The target is a pyridoxamine 5'-phosphate oxidase family protein from Intrasporangiaceae.

Target sequence: MSVKVELSELGEAMGHHDYAFLVCLGEERPHVLGVRPRLDGDRLLVDRIGSTATRLVGEHRGVTFVFPPREAGDRSLLVDGTVTDIGDGELVVTPEGAVLHRPA

The site is a set of largely nonpolar strands carrying Phe21, Val23, Leu25, Pro30, Val32 and Val66. Around them, loops contribute Gly26 to Arg29, Arg36, Pro68 to Ala72, and Pro103.

The starting design, a 90-residue minibinder: DDDDEEAKKLIAKVKKSFPDAKKLDEKKLKKIFKEAIKDAKKGGKFSIIFLDDFALPELVDDGNVLLIIVKKGKIWVAQGNENNLVLKSQ

This is the structural model for those sequences.
């Protein structure tokens, strides 16, 4: 049960959530960490990225943000994106798609 | 019971949405999802999201979440909160 979120409405959608989990793709196992992304224009900014996440996104730029709901039963927000800049513990991510999801 | 039926529906959704899901151990999946559903009904309700190479966030208790990640026919469960998330194997 997914409802598409237009990227122009991403800021409003993110406003219903307090934080996200950043899912980085590894070859054998995923790496997941808590983050508080900020929307700056059409890009997501992420701070306090550890060395494991930095290495993995350097190898595979595709990431997913999973915003849990504030209250049980509410929808999660999923944002897929590509890391377009890697700094000192920082990432810049260009969002490519977003959905709101509720279990059936 | 109702939890058992909900877990079966979720397994069916996973198998329908992910062709490689036929490789998954149904008995293990049923146990994991049944416990997640049970915990959700006790006030830590979950959101379950199925995407290729995705995370399934499950809200457990007072801000703790259960995140179920299915990737290449394997299942990982991440539990905890924003500041302390532990990834456990299938």
């Amino acid at each position: 049960m997914s409802v598409k979120v237009e990227l122009s409405e991403l800021g409003e959608a993110m406003g219903h959530h307090d934080y996200a989990f950043l899912v980085c793709l590894g070859e054998e196992r995923p790496h997941v960490l808590g983050v508080r992304p900020r929307l700056d224009g059409d890009r997501l900014l992420v701070d306090r990225i550890g060395s494991t996440a930095t290495r993995l996104v350097g190898e595979h730029r595709g990431v997913t943000f999973v915003f849990p709901p504030r209250e049980a039963g509410d929808r999660s927000l999923l944002v897929d994106g590509t890391v377009t800049d890697i700094g000192d513990g920082e990432l810049v991510v260009t969002p490519e798609g977003a959905v709101l999801h509720r279990p059936a | 019971d109702d939890d058992d039926e909900e877990a079966k529906k979720l397994i069916a959704k996973v198998k329908k949405s992910f062709p490689d899901a036929k490789k998954l151990d149904e008995k293990k999946l049923k146990k994991i999802f049944k416990e997640a559903i049970k915990d959700a009904k006790k006030g830590g309700k979950f959101s379950i999201i199925f995407l290729d190479d995705f995370a399934l966030p499950e809200l457990v208790d007072d801000g703790n979440v259960l995140l179920i990640i299915v990737k290449k026919g394997k299942i990982w469960v991440a539990q905890g909160n924003e500041n302390n998330l532990v990834l456990k194997s299938q």

Every structure and binding effect here comes from computation rather than measurement. Each mutant is made from, and compared with, the best design so far, called the baseline. Mutations are always in the binder.

## Mutant 1

What does Ser47→Leu + Ile69→Trp do? The positions lie in strands 1 and 2, and their contacts are unknown because the starting design cannot be placed reliably on the target.

Prediction: Computed binding goes down. The mutant has no reliable placement either, so contacts cannot explain the result.

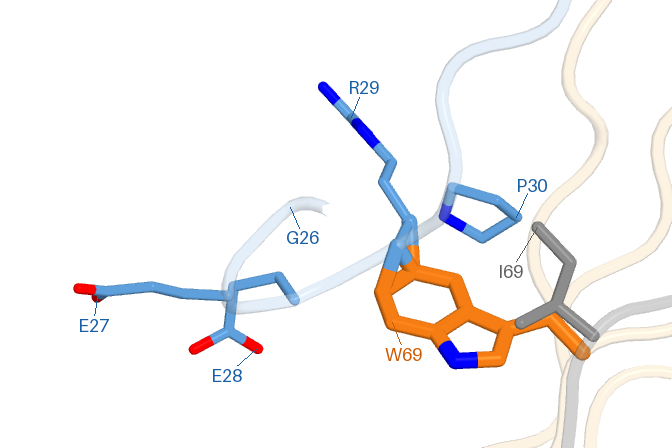
Ile69→Trp near target Gly26 to Pro30, with the old binder overlaid on the new pose, the old side chain gray, the new one orange and target residues blue. The close-ups each come from a single predicted structure, whose polar contacts are dashed; the description keeps to bonds found in a majority of the models.

## Mutant 2

Lys71, in strand 2, likewise has no assignable contacts. How does Lys71→Phe fare?

Prediction: Computed binding rises sharply, and this becomes the baseline. The binder now takes a definite pose, with Phe71 against target Leu25, Glu28, Arg29 and Pro30. A flat, nonpolar ring probably fits between the leucine and proline better than a flexible, charged chain.

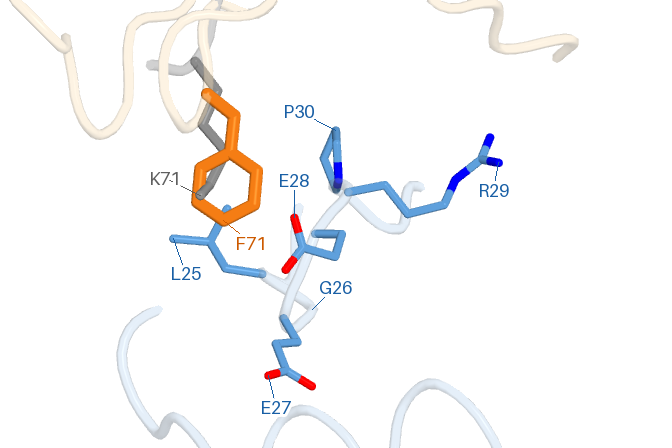
Lys71→Phe beside target Leu25 to Pro30.

## Mutant 3

Phe50, in strand 1, rests against target Pro68, Pro69, Ser76 and Pro103. What follows from Phe50→Leu?

Prediction: Computed binding is essentially unchanged, and the baseline stays. Leu50 only grazes target His101, and binder Phe71 loses target Pro30. Despite its contacts, the ring at position 50 seems dispensable.

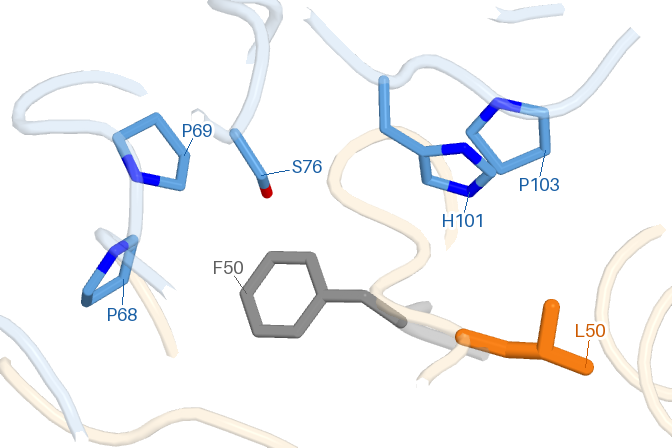
Phe50→Leu with target Pro68, Pro69, Ser76, His101 and Pro103.

## Mutant 4

In strand 2, Leu67 brushes target Val66 and Ile69 meets target Pro30, while Leu85 in strand 4 covers target Phe21 and Val32. What about Leu67→Phe + Ile69→Val + Leu85→Phe?

Prediction: The mutant underperforms badly in silico. Val69 and Phe85 keep the same partners, Phe67 meets target Phe21, and the pose shifts. Two added rings may crowd Phe21, though no mutation is tested alone.

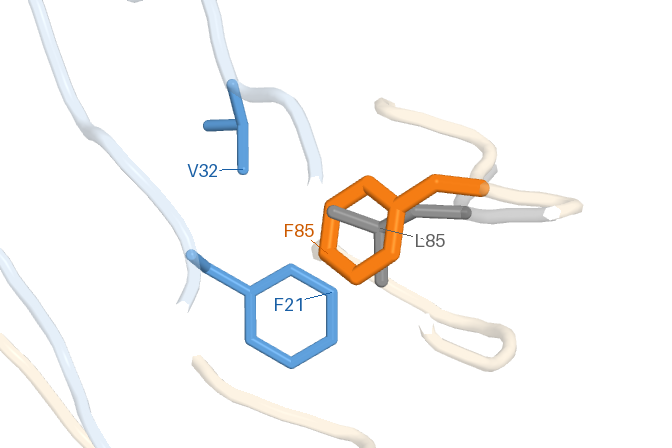
Leu85→Phe with target Phe21 and Val32.

## Mutant 5

Neither Asp52 nor Asp53, in strand 1, touches the target steadily. Does Asp52→Met + Asp53→Lys matter?

Prediction: The pair is predicted to boost binding and is carried forward. Lys53 lies against target Pro69 and Arg70 and hydrogen-bonds to the Pro69 backbone, while binder Leu51 gains target Val66. Met52 finds no lasting partner. The lysine's contacts are a plausible cause, but removing two negative charges may also contribute.

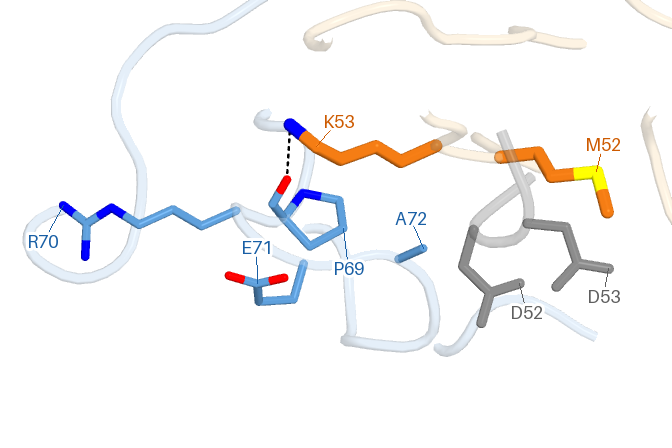
Asp52→Met + Asp53→Lys near target Pro69 to Ala72, with the old binder overlaid on the new pose.

## Mutant 6

Leu51, in strand 1, sits among target Phe21, Val66 and Pro68, and Leu85 touches target Phe21 and Val32. How does Leu51→Phe + Leu85→Ile compare?

Prediction: Computed binding falls steeply. Phe51 leaves that patch for target Ala104, and binder Lys53 loses its hydrogen bond. Ile85 keeps its partners and adds target Leu33, so a poorly fitting ring at 51 is the likelier cause.

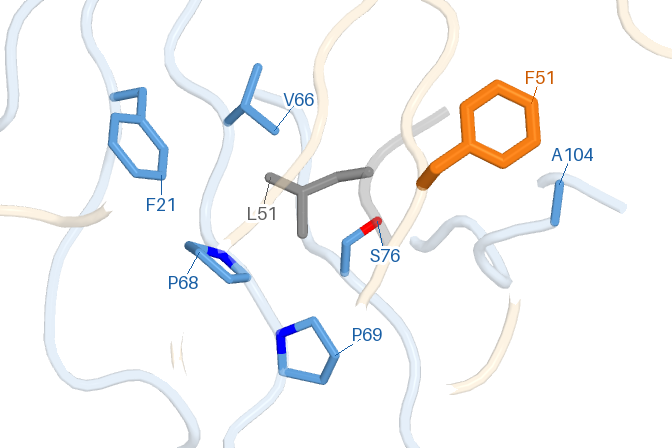
Leu51→Phe with target Phe21, Val66, Pro68 and Ala104.

## Mutant 7

Trp76, in strand 3, lies against target Arg29 and Pro30. What is the effect of Trp76→Lys?

Prediction: It is predicted to diminish binding greatly, and the binder can no longer be placed with confidence. Lysine probably cannot replace the broad ring surface, and it would bring a positive charge near the target's arginine.

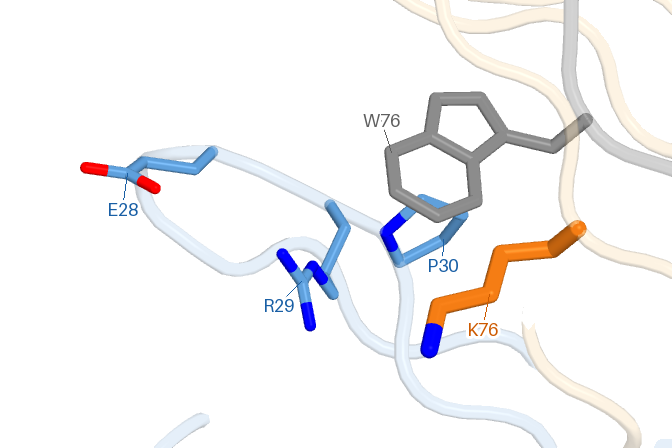
Trp76→Lys with target Glu28, Arg29 and Pro30.

## Mutant 8

Phe50 now touches target Pro103, and Trp76 covers target Arg29 and Pro30. Glu82, in a loop, contacts target Tyr19 and forms a salt bridge with target Arg36. What does Phe50→Leu + Trp76→Phe + Glu82→Lys do?

Prediction: The mutant underperforms in silico. The pose shifts, Leu50 reaches target Val66 and Pro68, and binder Leu51 loses both. Phe76 keeps the tryptophan's partners. Lys82 puts a like charge near target Arg36, a plausible penalty that cannot be separated from the other changes.

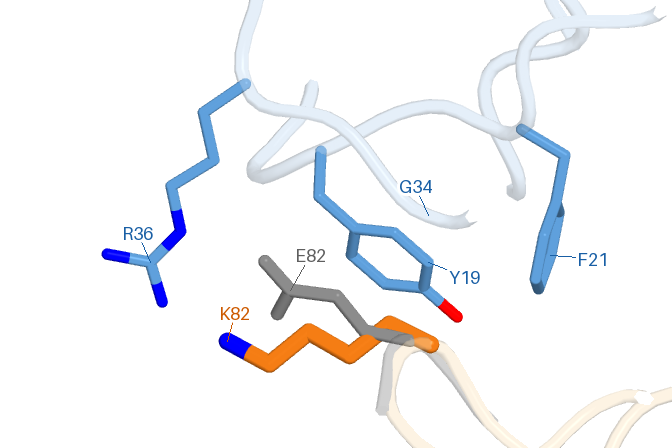
Glu82→Lys with target Tyr19, Phe21, Gly34 and Arg36.

## Mutant 9

Loop residue Phe46 touches target Val23, Leu25 and Thr64, while Lys53 holds target Pro69 and Arg70. Where does Phe46→Asn + Lys53→Val land?

Prediction: It is about level with the baseline in silico and is not kept. Asn46 only skims the target, but in a shifted pose Val53 meets target Val66, Pro68 and Ser76, and binder Ile48 and Met52 gain contacts. New packing may offset what is lost.

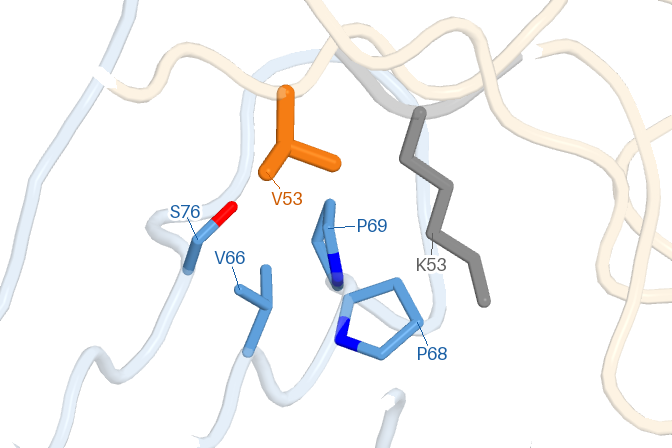
Lys53→Val near target Val66, Pro68, Pro69 and Ser76, with the old binder overlaid on the new pose.

## Mutant 10

Lys53 bonds to the target's Pro69 backbone, Trp76 covers its Arg29 and Pro30, and Glu82 pairs with its Arg36. What comes of Lys53→Leu + Trp76→Glu + Glu82→Val?

Prediction: Computed binding drops a long way, and no dependable pose remains. Losing the ring at 76 could be enough, as in mutant 7, but the side chains behind a hydrogen bond and a salt bridge go too.

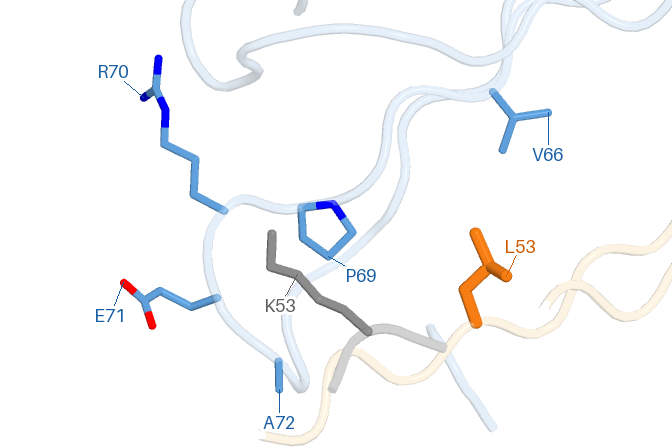
Lys53→Leu near target Val66 and Pro69 to Ala72, with the mutant overlaid on the earlier pose.

## Mutant 11

Lys31, in helix 3, touches target Ala104, and Phe71 lies on target Leu25 and Glu28 to Pro30. How does Lys31→Gln + Phe71→Tyr perform?

Prediction: Computed binding holds about steady, so the baseline remains. Tyr71 keeps the ring's contacts and adds a hydrogen bond to the backbone of target Gly26, while Gln31 has no stable contact. Either ring appears acceptable, although small opposing effects could be cancelling.

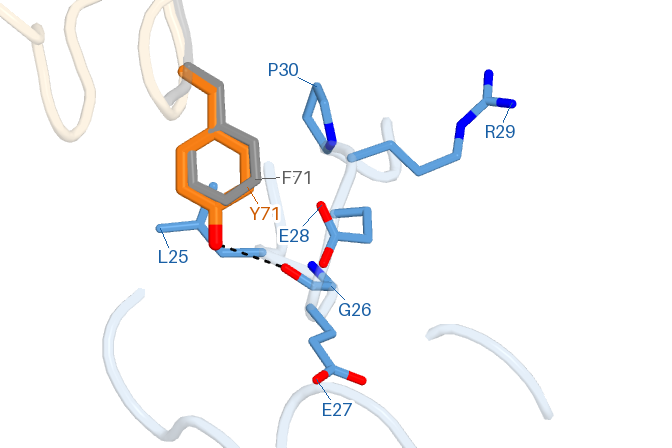
Phe71→Tyr beside target Leu25 to Pro30.

## Mutant 12

Phe46 contacts target Val23, Leu25 and Thr64, Phe50 contacts target Pro103, and loop residue Pro57 has no regular partner. What about Phe46→Leu + Phe50→Ala + Pro57→Glu?

Prediction: The mutant far outperforms the baseline in silico and replaces it. Leu46 retains target Val23 and Leu25, Ala50 retains target Pro103, and Glu57 makes no steady contact. Binder Ile32 also reaches Pro103. Smaller side chains may let the surfaces settle together, but the contacts do not account for so large a gain or single out one mutation.

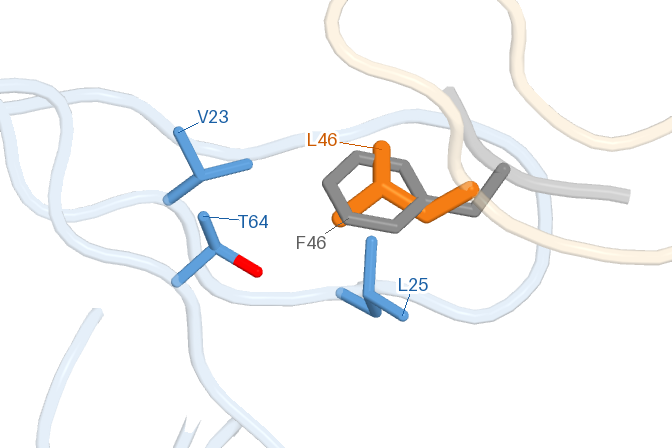
Phe46→Leu with target Val23, Leu25 and Thr64.

## Mutant 13

Leu51 sits on target Phe21, Val66 and Pro68, and Phe71 on target Leu25 and Glu28 to Pro30. What happens when they trade side chains in Leu51→Phe + Phe71→Leu?

Prediction: The swap is predicted to diminish binding severely. Leu71 reaches only target Arg29 and Pro30, while Phe51 keeps its patch and adds target Pro69. Too little coverage at 71, too much bulk at 51, or both may be responsible.

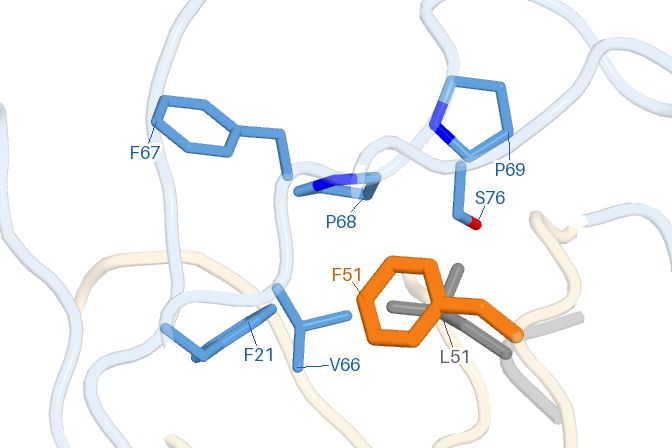
Leu51→Phe with target Phe21, Val66, Pro68 and Pro69.

## Mutant 14

Ile48, in strand 1, meets target Val66 and Leu78, and Phe71 spans the target from Leu25 to Pro30. How does Ile48→Ser + Phe71→Leu fare?

Prediction: Computed binding goes far down. Ser48 makes no lasting contact, and Leu71 loses target Glu28. As the pose shifts, binder Leu46 loses its packing and binder Ile49 its backbone hydrogen bond to target His101. Shrinking two nonpolar side chains probably loosens the interface around them.

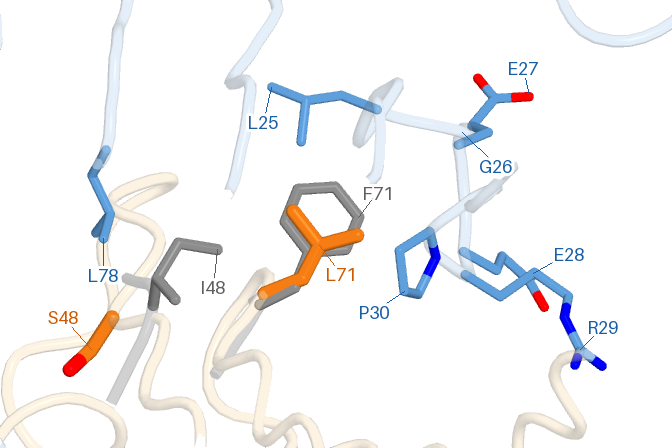
Ile48→Ser + Phe71→Leu with target Leu25 to Pro30 and Leu78.

## Mutant 15

Glu57 has no steady partner, Val65 in strand 2 touches target Phe21 and Pro68, and Phe71 covers target Leu25 and Glu28 to Pro30. What does Glu57→Leu + Val65→Ser + Phe71→Lys do?

Prediction: It underperforms by a wide margin in silico. In an altered pose, Leu57 meets target Val66 and Pro68, Ser65 keeps only target Phe21, and Lys71 hydrogen-bonds to the backbone of target Gly26 and Glu27. Those bonds seem a poor substitute for the ring, consistent with mutant 2, though the other mutations may share the blame.

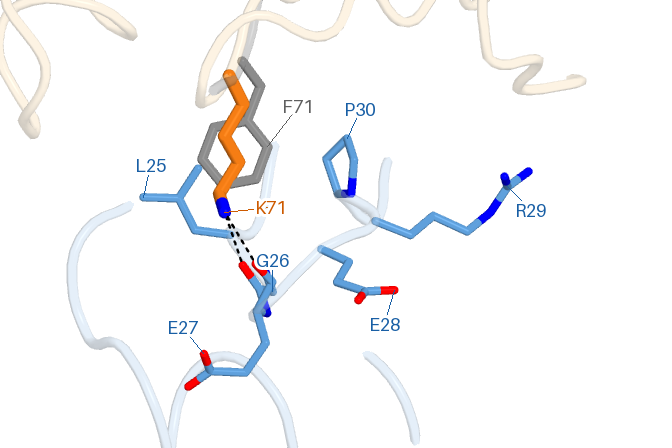
Phe71→Lys beside target Leu25 to Pro30.

## Mutant 16

Glu82 lies against target Tyr19 and pairs its charge with target Arg36. What is the effect of Glu82→Trp?

Prediction: Computed binding declines. Trp82 touches both residues and adds target Gly34 and Val35, but the salt bridge is gone. Charge pairing appears to be worth more here than extra surface.

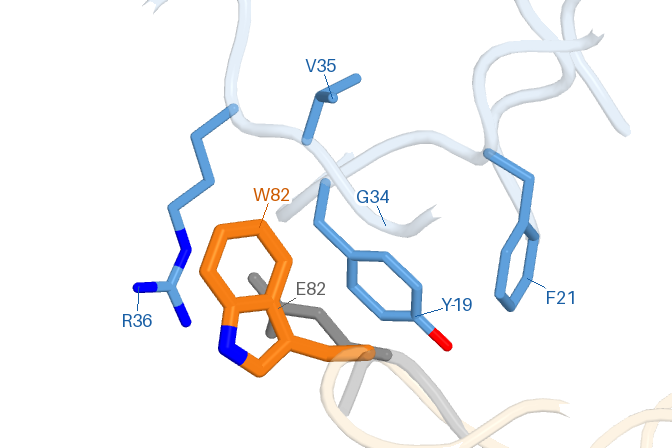
Glu82→Trp with target Tyr19, Gly34, Val35 and Arg36.

## Mutant 17

Leu51 nestles among target Phe21, Val66 and Pro68. How does Leu51→Tyr compare?

Prediction: This single mutation is predicted to diminish binding sharply. Tyr51 loses target Phe21 and picks up target Pro69 and Ser76, while binder Leu46, Ala50 and Lys53 also lose contacts. Together with the phenylalanine in mutants 6 and 13, this suggests that an aromatic ring fits the space poorly.

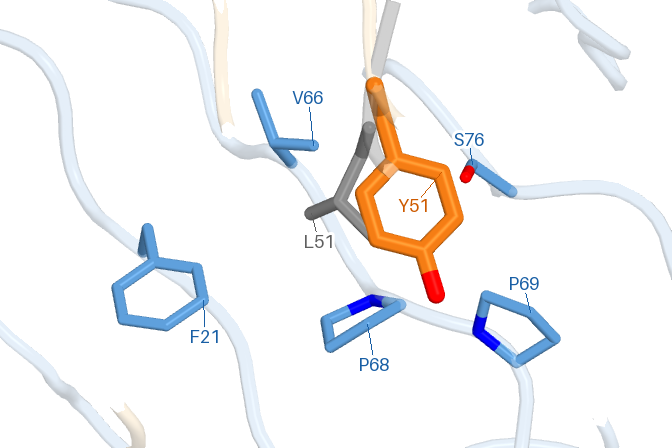
Leu51→Tyr with target Phe21, Val66, Pro68, Pro69 and Ser76.

## Mutant 18

Val65 contacts target Phe21 and Pro68. Leu87, in strand 4, rests on target Pro30 and makes a backbone hydrogen bond to target Arg29. What follows from Val65→Ala + Leu87→Phe?

Prediction: The mutant underperforms heavily in silico. Ala65 scarcely reaches the target, and Phe87 spreads over target Arg29, Pro30 and Val32 but lacks the hydrogen bond. A gap at 65 or a backbone displaced at 87 could explain the loss.

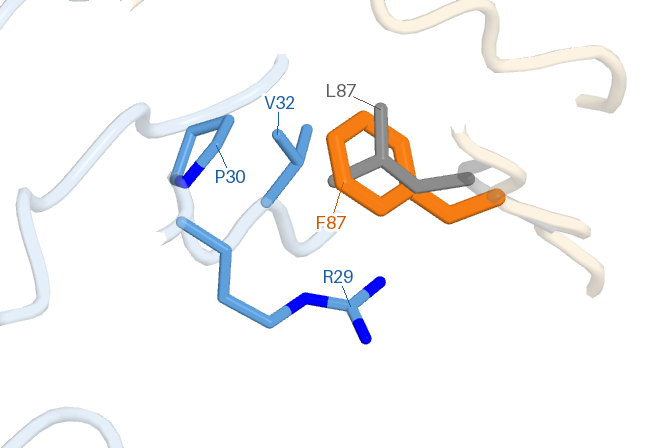
Leu87→Phe with target Arg29, Pro30 and Val32.

## What the predictions favor

The best design overall is mutant 12, which carries Phe46→Leu + Phe50→Ala + Asp52→Met + Asp53→Lys + Pro57→Glu + Lys71→Phe. It far outperforms the start in silico, and its interface is modelled with confidence.

Final sequence: DDDDEEAKKLIAKVKKSFPDAKKLDEKKLKKIFKEAIKDAKKGGKLSIIALMKFALEELVDDGNVLLIIVFKGKIWVAQGNENNLVLKSQ

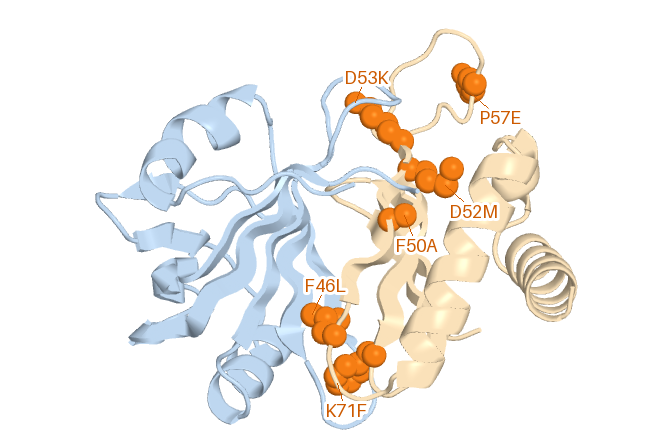
The final complex, with the target pale blue, the binder pale orange and side chains that differ from the start as orange spheres.

The predictions favor a binder with aromatic rings against target Arg29 and Pro30: phenylalanine, or apparently tyrosine, at 71 and tryptophan at 76. On the target's nonpolar strands they favor aliphatic side chains of moderate size, most clearly Leu51. Binder Leu46, Ile48, Val65, Leu85 and Leu87 complete that surface, though their evidence comes only from combined mutations. Alanine suffices at 50.

Around this core, the favored design pairs Glu82 with target Arg36, bonds Lys53 to the backbone of target Pro69 and Arg70, and keeps backbone hydrogen bonds from Ile49 to target His101 and from Leu87 to target Arg29.

The predictions argue against lysine at 71, a charged residue at 76, a ring at 51 and loss of the acid at 82. On this target, a larger side chain that touches more residues can still lower computed binding.